Mutating a nanobody against a surface-adhesin E family protein

Target, a surface-adhesin E family protein from Burkholderiaceae: MTKKIVCAMLIALAPNLYAATKAFDGNWVQIMRQQEPGETAFMEYYYDTNSFERNGDKVSYWERDVLADSKSSFMMLSVAHNVANCDTQQSAQIAFIAASGYDQVQLPSPDHMRESAPEYKSYPPNSPGAKILRYVCKIPH

Starting nanobody: EVQLVESGGGVVQPGGSLRLSCVASRIGYRLGRMAWYRQTPGNQRDWLATIYKDGTTAYADSVKGRFTVSRDNAKNTVYLQMNSLRPEDTALYYCRDIEADYWGQGTLVTVSS

Predicted complex (target, then binder):
Amino acid sequence: MTKKIVCAMLIALAPNLYAATKAFDGNWVQIMRQQEPGETAFMEYYYDTNSFERNGDKVSYWERDVLADSKSSFMMLSVAHNVANCDTQQSAQIAFIAASGYDQVQLPSPDHMRESAPEYKSYPPNSPGAKILRYVCKIPH
Amino acid sequence: EVQLVESGGGVVQPGGSLRLSCVASRIGYRLGRMAWYRQTPGNQRDWLATIYKDGTTAYADSVKGRFTVSRDNAKNTVYLQMNSLRPEDTALYYCRDIEADYWGQGTLVTVSS
């Protein structure tokens, strides 16, 4: 049995390596699958149950997204560290890594995670972004 | 409400090139993960390309190598460069902000021999 393992490192207060390790080796539970009627391409969204954190109205979670097409071996994978404010129903992506290719795709080394300052965003009702946010805001602690 | 606005469509000969642009109607709205689609009458919409905020891209097999999606985050604009155009590329082209599910009204590309 062969496992796809993306290398990651342990993170304390300063280093992000432990968080990246958990994101790549996480317990990924599907939030939703999004596909427009008649399209062959689709998006799947997952969160990591092992790294999920809640502090009051604030949620911190790792999200894995899959873009794929049923007519192709093409795939794009991404892993992001998201923070959400469940009171205001806004979220921000504060770290990100992605890769794409054909047949098999692996994320690059965690050293390639791109970090950014939080820029909180709202989503229209019934949009994929709003559905994801409602989902993660309802997760029990 | 945010409206996406595509531009740059038109009539071009086979082998020609066009560059499409996509902007948001509301000042201050930042485009998220963006995609391009096309549609012909009576057919389903075809996904063409996706671009993430960091510039990471993905392409459908039918356009890979001919089309390039790009973005300029300072201008809050996404582009589709279409090269080596063929008559079968004739369609209405749409941009979409995926997670917000905003769509434009489309820009028409006609490749006529």

The site is mostly a face of β-strands, where the target's hydrophobic Leu67, Phe74, Met76 and Phe96 meet the binder's CDR2 and nearby framework. CDR1 and CDR3 reach the target's Asp65 and the stretch from Glu119 to Gly129. Numbering is sequential along each chain.

Structures and outcomes are computed, not measured, with each effect drawn from a comparison of predicted interfaces. Every trial mutates the best binder so far, called the parent.

Q: What happens with Asp54→Leu in CDR2 and Glu99→Ile in CDR3?

A: The variant ranks far lower, with no reliable placement on the target. Asp54 rests against the target's Phe96 and Arg114, while Glu99's side chain hydrogen-bonds to the target's Tyr45. Removing both carboxylates may cost polar interactions, but their effects cannot be separated.

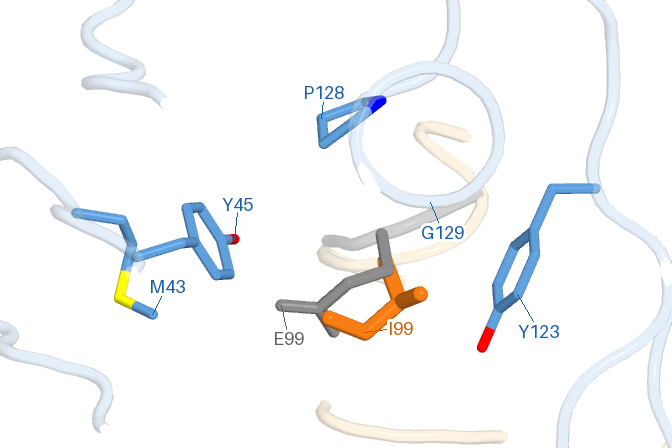
Glu99→Ile overlaid on the parent's pose near Tyr45 and Tyr123, with the old side chain gray, the new one orange and target residues blue. The close-ups each come from a single predicted structure, whose polar contacts are dashed; some don't hold up in repeat predictions, and the text doesn't count them.

Q: How about Asp54→Gly with Tyr59→Arg, both in CDR2?

A: Predicted binding is much weaker, and the pose becomes uncertain. Glycine has no side chain to lay against the target's Phe96, and arginine brings charge to a position that only grazes the target's Phe74 and Tyr102. Either could be responsible.

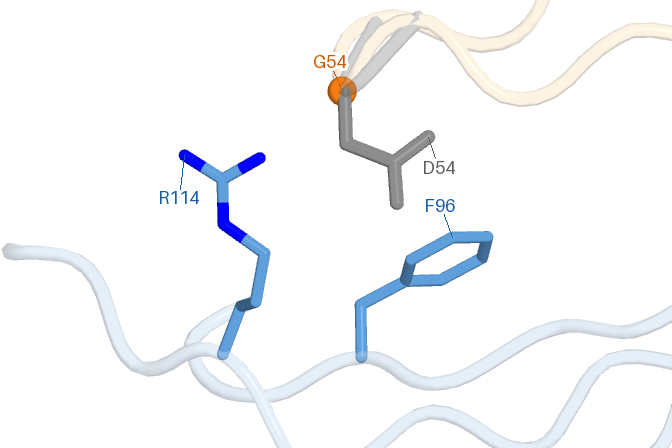
Asp54→Gly overlaid on the parent's pose, beside the target's Phe96 and Arg114.

Q: What does Tyr29→Gln in CDR1 do alongside Tyr59→Leu?

A: This pair ranks lower and yields no dependable pose. Tyr29 both hydrogen-bonds to the target's Lys121 and lies against it. Glutamine can form hydrogen bonds but lacks the flat ring; Tyr59 loses its ring too, so the cause stays open.

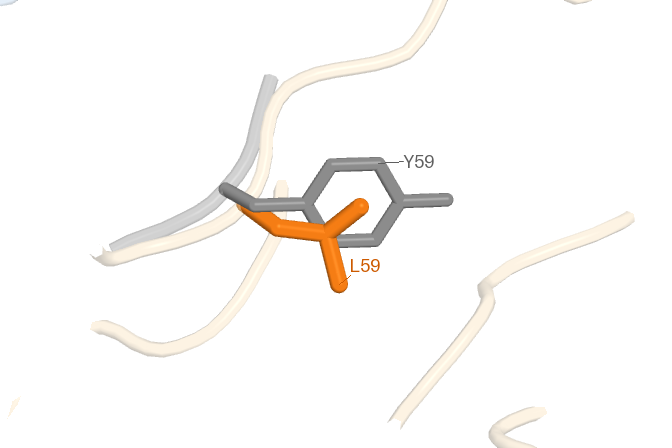
Tyr59→Leu, with no target residue close enough to draw.

Q: What about Arg33→Gln alone, in CDR1?

A: It is predicted to be very damaging, leaving the binding mode unresolved. Arg33 forms a salt bridge with the target's Asp65. Glutamine is polar but shorter and neutral, which suggests that this spot needs arginine's charge or reach.

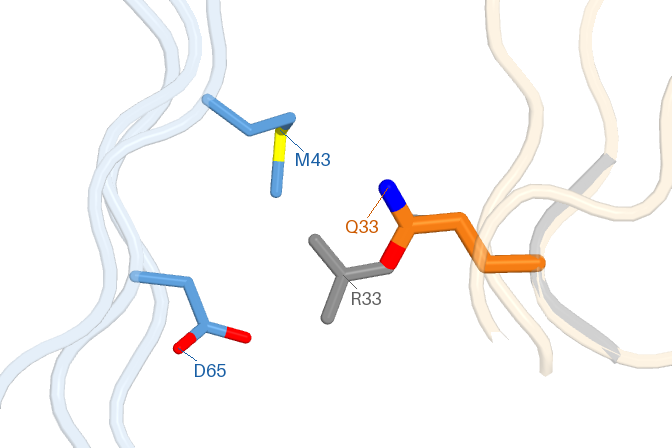
Arg33→Gln overlaid on the parent's pose, near the target's Met43 and Asp65.

Q: How do the CDR1 neighbors Tyr29→Val and Arg30→Asn fare?

A: They are predicted to be tolerated, ranking about level with the parent, which stays. Val29 makes no consistent target contact. Asn30 gives up arginine's salt bridge with the target's Glu119 but keeps the backbone hydrogen bond to Lys121. Neither original side chain seems indispensable.

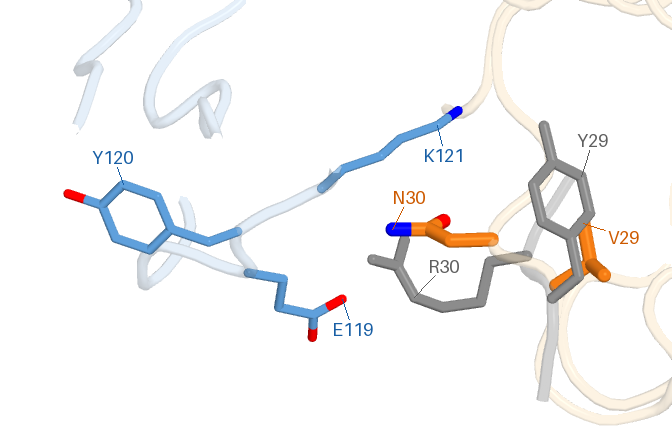
Tyr29→Val and Arg30→Asn beside the target's Glu119, Tyr120 and Lys121.

Q: What follows from Arg33→Met with Ile98→Val in CDR3?

A: The design ranks far lower and has no convincing pose. Methionine is long but cannot form a salt bridge with the target's Asp65, while Ile98 only brushes the target's Tyr45 and Pro128. Given the glutamine result, position 33 is the likelier cause.

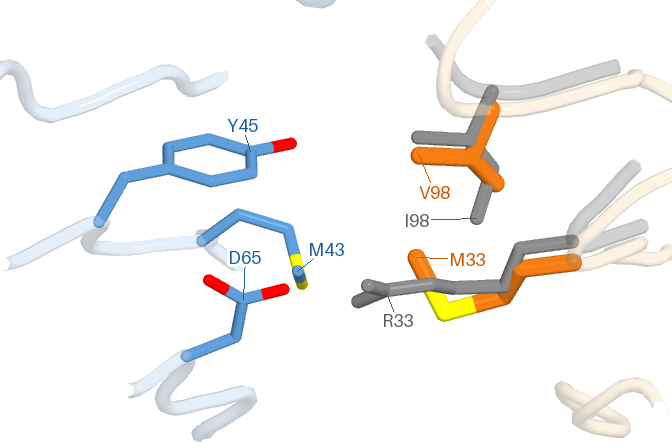
Arg33→Met and Ile98→Val near the target's Met43, Tyr45 and Asp65.

Q: And Tyr29→Arg with Gly32→Ser, both in CDR1?

A: Predicted binding is much weaker, with no settled placement. Both positions sit by the target's Lys121, though Gly32 hardly reaches it. Arginine might repel that lysine, or serine might disturb a loop shape that depends on glycine.

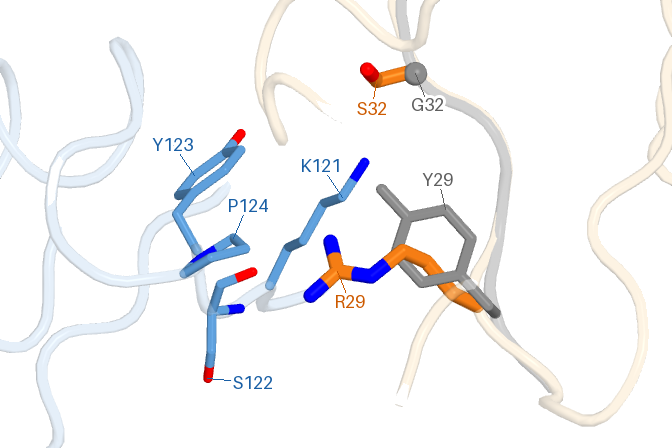
Tyr29→Arg and Gly32→Ser overlaid on the parent's pose, by the target's Lys121 to Pro124.

Q: What is the effect of Thr50→Ser in CDR2?

A: It ranks far lower, and the pose is no longer trustworthy. Thr50 sits against the target's Leu67. Serine keeps the hydroxyl and lacks only a methyl group, so that methyl probably fills hydrophobic space or steadies the binder's strand.

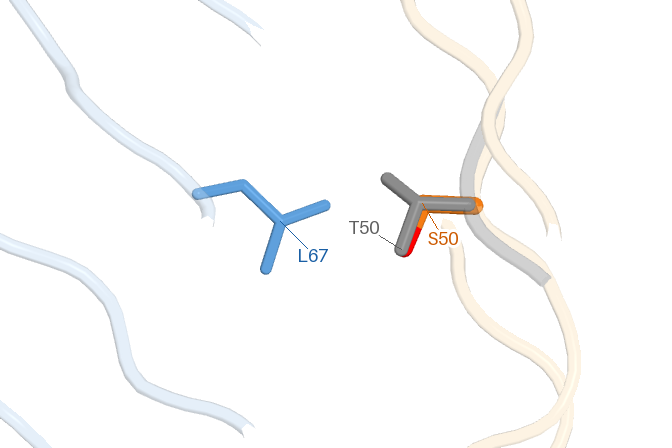
Thr50→Ser next to the target's Leu67.

Q: What if Arg33→Asp reverses the charge?

A: The mutation is predicted to be severely damaging, and no clear pose emerges. It would replace the salt bridge with an acid facing the target's Asp65. Neutral replacements also rank far lower, so losing arginine seems sufficient even without repulsion.

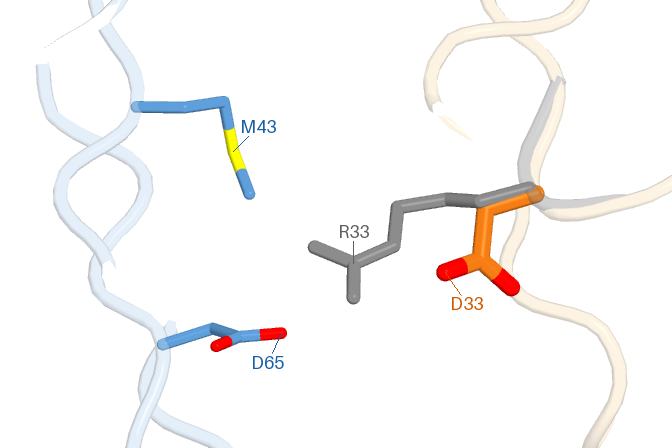
Arg33→Asp overlaid on the parent's pose, near the target's Met43 and Asp65.

Q: How does Arg30→Tyr do with Thr57→Ser in CDR2?

A: The pair ranks higher and becomes the parent. Tyr30 drops the salt bridge with the target's Glu119, but both positions keep their backbone hydrogen bonds, Tyr30 to the target's Lys121 and Ser57 to its Ser100. Such bonds can survive a side-chain swap. These contacts do not explain the gain, and neither mutation can be credited alone.

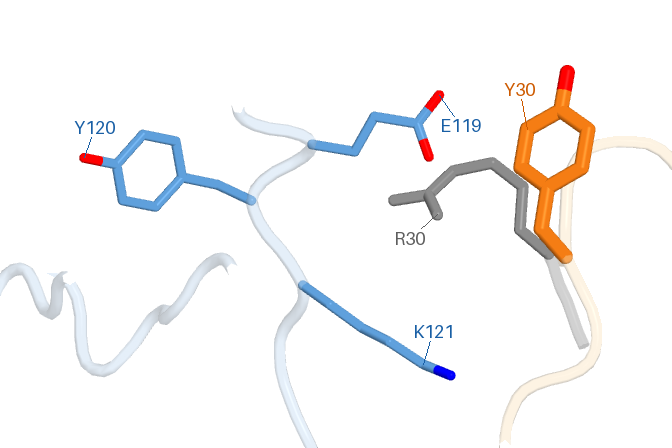
Arg30→Tyr beside the target's Glu119, Tyr120 and Lys121.

Q: What comes of Ser57→Gly with Arg96→Val in CDR3?

A: This combination ranks far below the new parent, without a credible pose. Valine cannot keep Arg96's salt bridge with the target's Glu36. Glycine could still make the backbone bond to the target's Ser100, but may loosen the strand that presents it. Their shares are unknown.

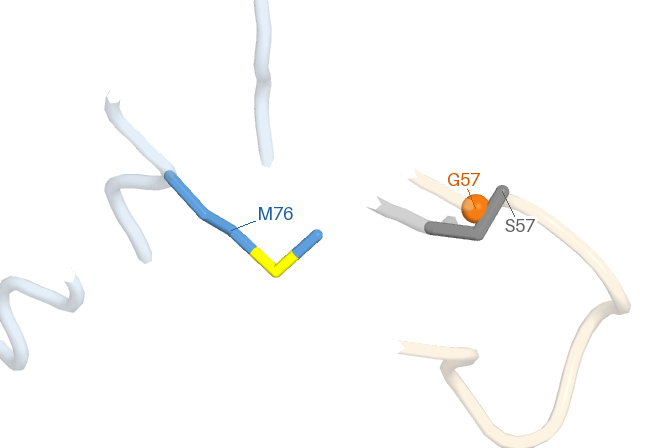
Ser57→Gly near the target's Met76.

Q: What does Tyr52→Leu do in CDR2?

A: Predicted binding is stronger, and the mutation is carried forward. Tyrosine touches the target's Met76, Ser78, Phe96 and Ala98; leucine keeps only Met76 and Phe96. The binder also loses Lys53's salt bridge with the target's Glu119 and Asp54's contact with its Arg114. A compact, nonpolar side chain may simply fit this hydrophobic patch better, even while touching less.

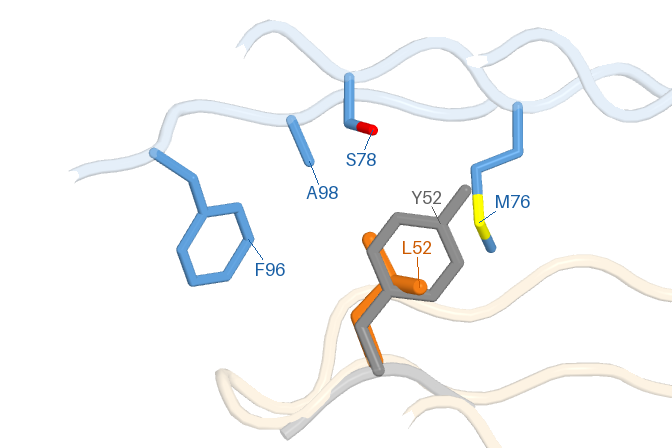
Tyr52→Leu among the target's Met76, Ser78, Phe96 and Ala98.

Q: How about Ile98→Val with Glu99→Tyr?

A: The ranking hardly moves, so the parent stays. Val98 remains marginal to the interface. Tyr99 removes a negative charge near the target's Asp65, hydrogen-bonds to Asp65 and Glu63 instead of Tyr45, and reaches Ile132. Backbone bonds to the target's Ser127 and Gly129 persist. Elsewhere, the binder's Arg96 loses its salt bridge with Glu36, while its Asp101 escapes that same acid's like charge.

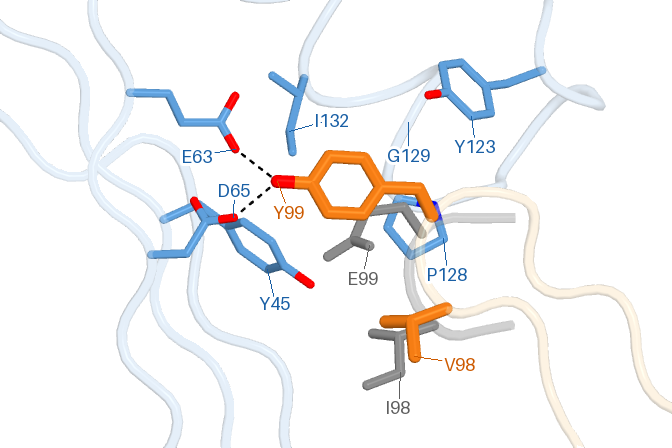
Ile98→Val and Glu99→Tyr near the target's Tyr45, Glu63, Asp65 and Ile132.

Q: What does Glu99→Tyr do by itself?

A: It is predicted to be tolerated, with no real gain, and is not kept. Tyr99 makes the same contacts, and the binder's Arg33 again gains a hydrogen bond to the target's Ser78. Burying a bulkier polar side chain may offset the added interactions. The matching outcomes suggest that Ile98→Val matters little.

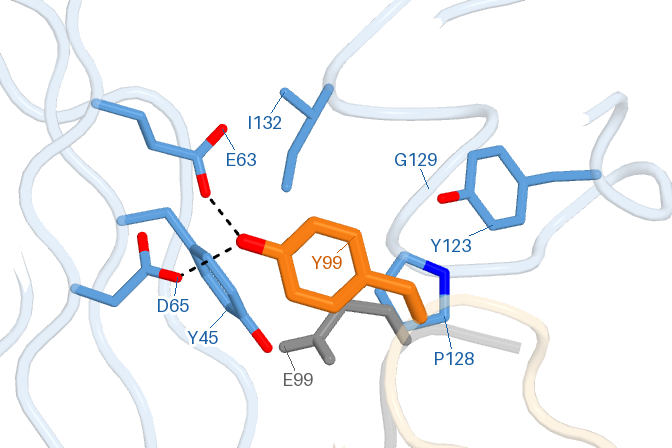
Glu99→Tyr among the target's Tyr45, Glu63, Asp65 and Tyr123.

Q: What happens with Tyr29→Arg and Tyr59→His?

A: The variant ranks lower. Arg29 holds no stable contact with the target's Lys121, and His59 lacks the backbone hydrogen bond that Tyr59 makes to the target's Tyr102 in this parent. The binder's Tyr30 also loses its bond to Lys121, and its Glu99 leaves the target's Tyr45, although its Ala100 now meets Pro124. Such scattered changes suggest a shifted fit, which either mutation could cause.

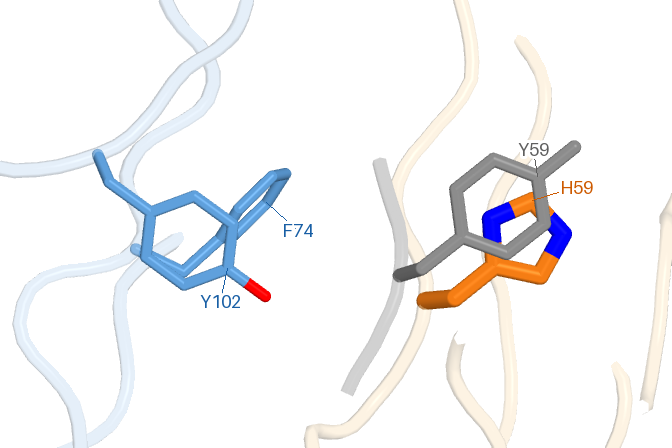
Tyr59→His near the target's Phe74 and Tyr102.

The best design carries Arg30→Tyr, Tyr52→Leu and Thr57→Ser. It ranks far higher than the start, and its interface is predicted with confidence.

Final nanobody: EVQLVESGGGVVQPGGSLRLSCVASRIGYYLGRMAWYRQTPGNQRDWLATILKDGTSAYADSVKGRFTVSRDNAKNTVYLQMNSLRPEDTALYYCRDIEADYWGQGTLVTVSS

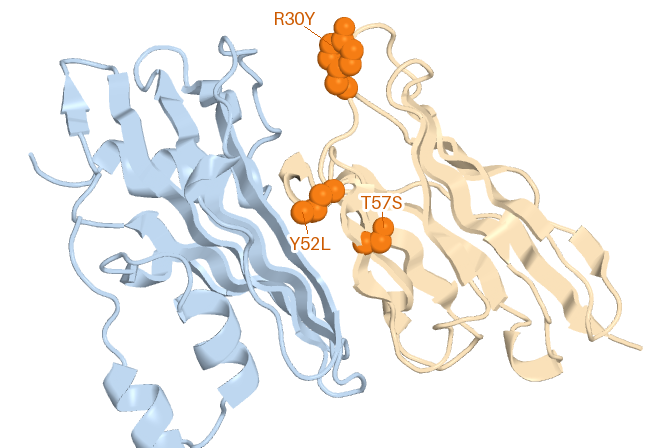
The final complex, with the target pale blue, the binder pale orange and side chains that differ from the start as orange spheres.

For this target, the predictions favor arginine at binder position 33, facing the target's Asp65, and a close fit on the hydrophobic strands. That means threonine rather than serine at 50, against the target's Leu67, and leucine rather than tyrosine at 52, against its Met76 and Phe96. The binder's Trp47 and Ala58 also cover this face but are untested.

Binder positions 30 and 57 hold on through their backbones, and tyrosine with serine is the preferred pair tried. Position 99 accepts glutamate or tyrosine, both able to hydrogen-bond and to lie against the target's Tyr45 and Tyr123. Extra contacts alone do not ensure stronger predicted binding.

The clearest things to avoid are replacing Arg33 and trimming Thr50. It also seems prudent to keep the binder's Gly32, Asp54, Tyr59 and Arg96, and to avoid arginine at 29, glycine at 57 and isoleucine at 99, though that evidence comes only from paired mutations.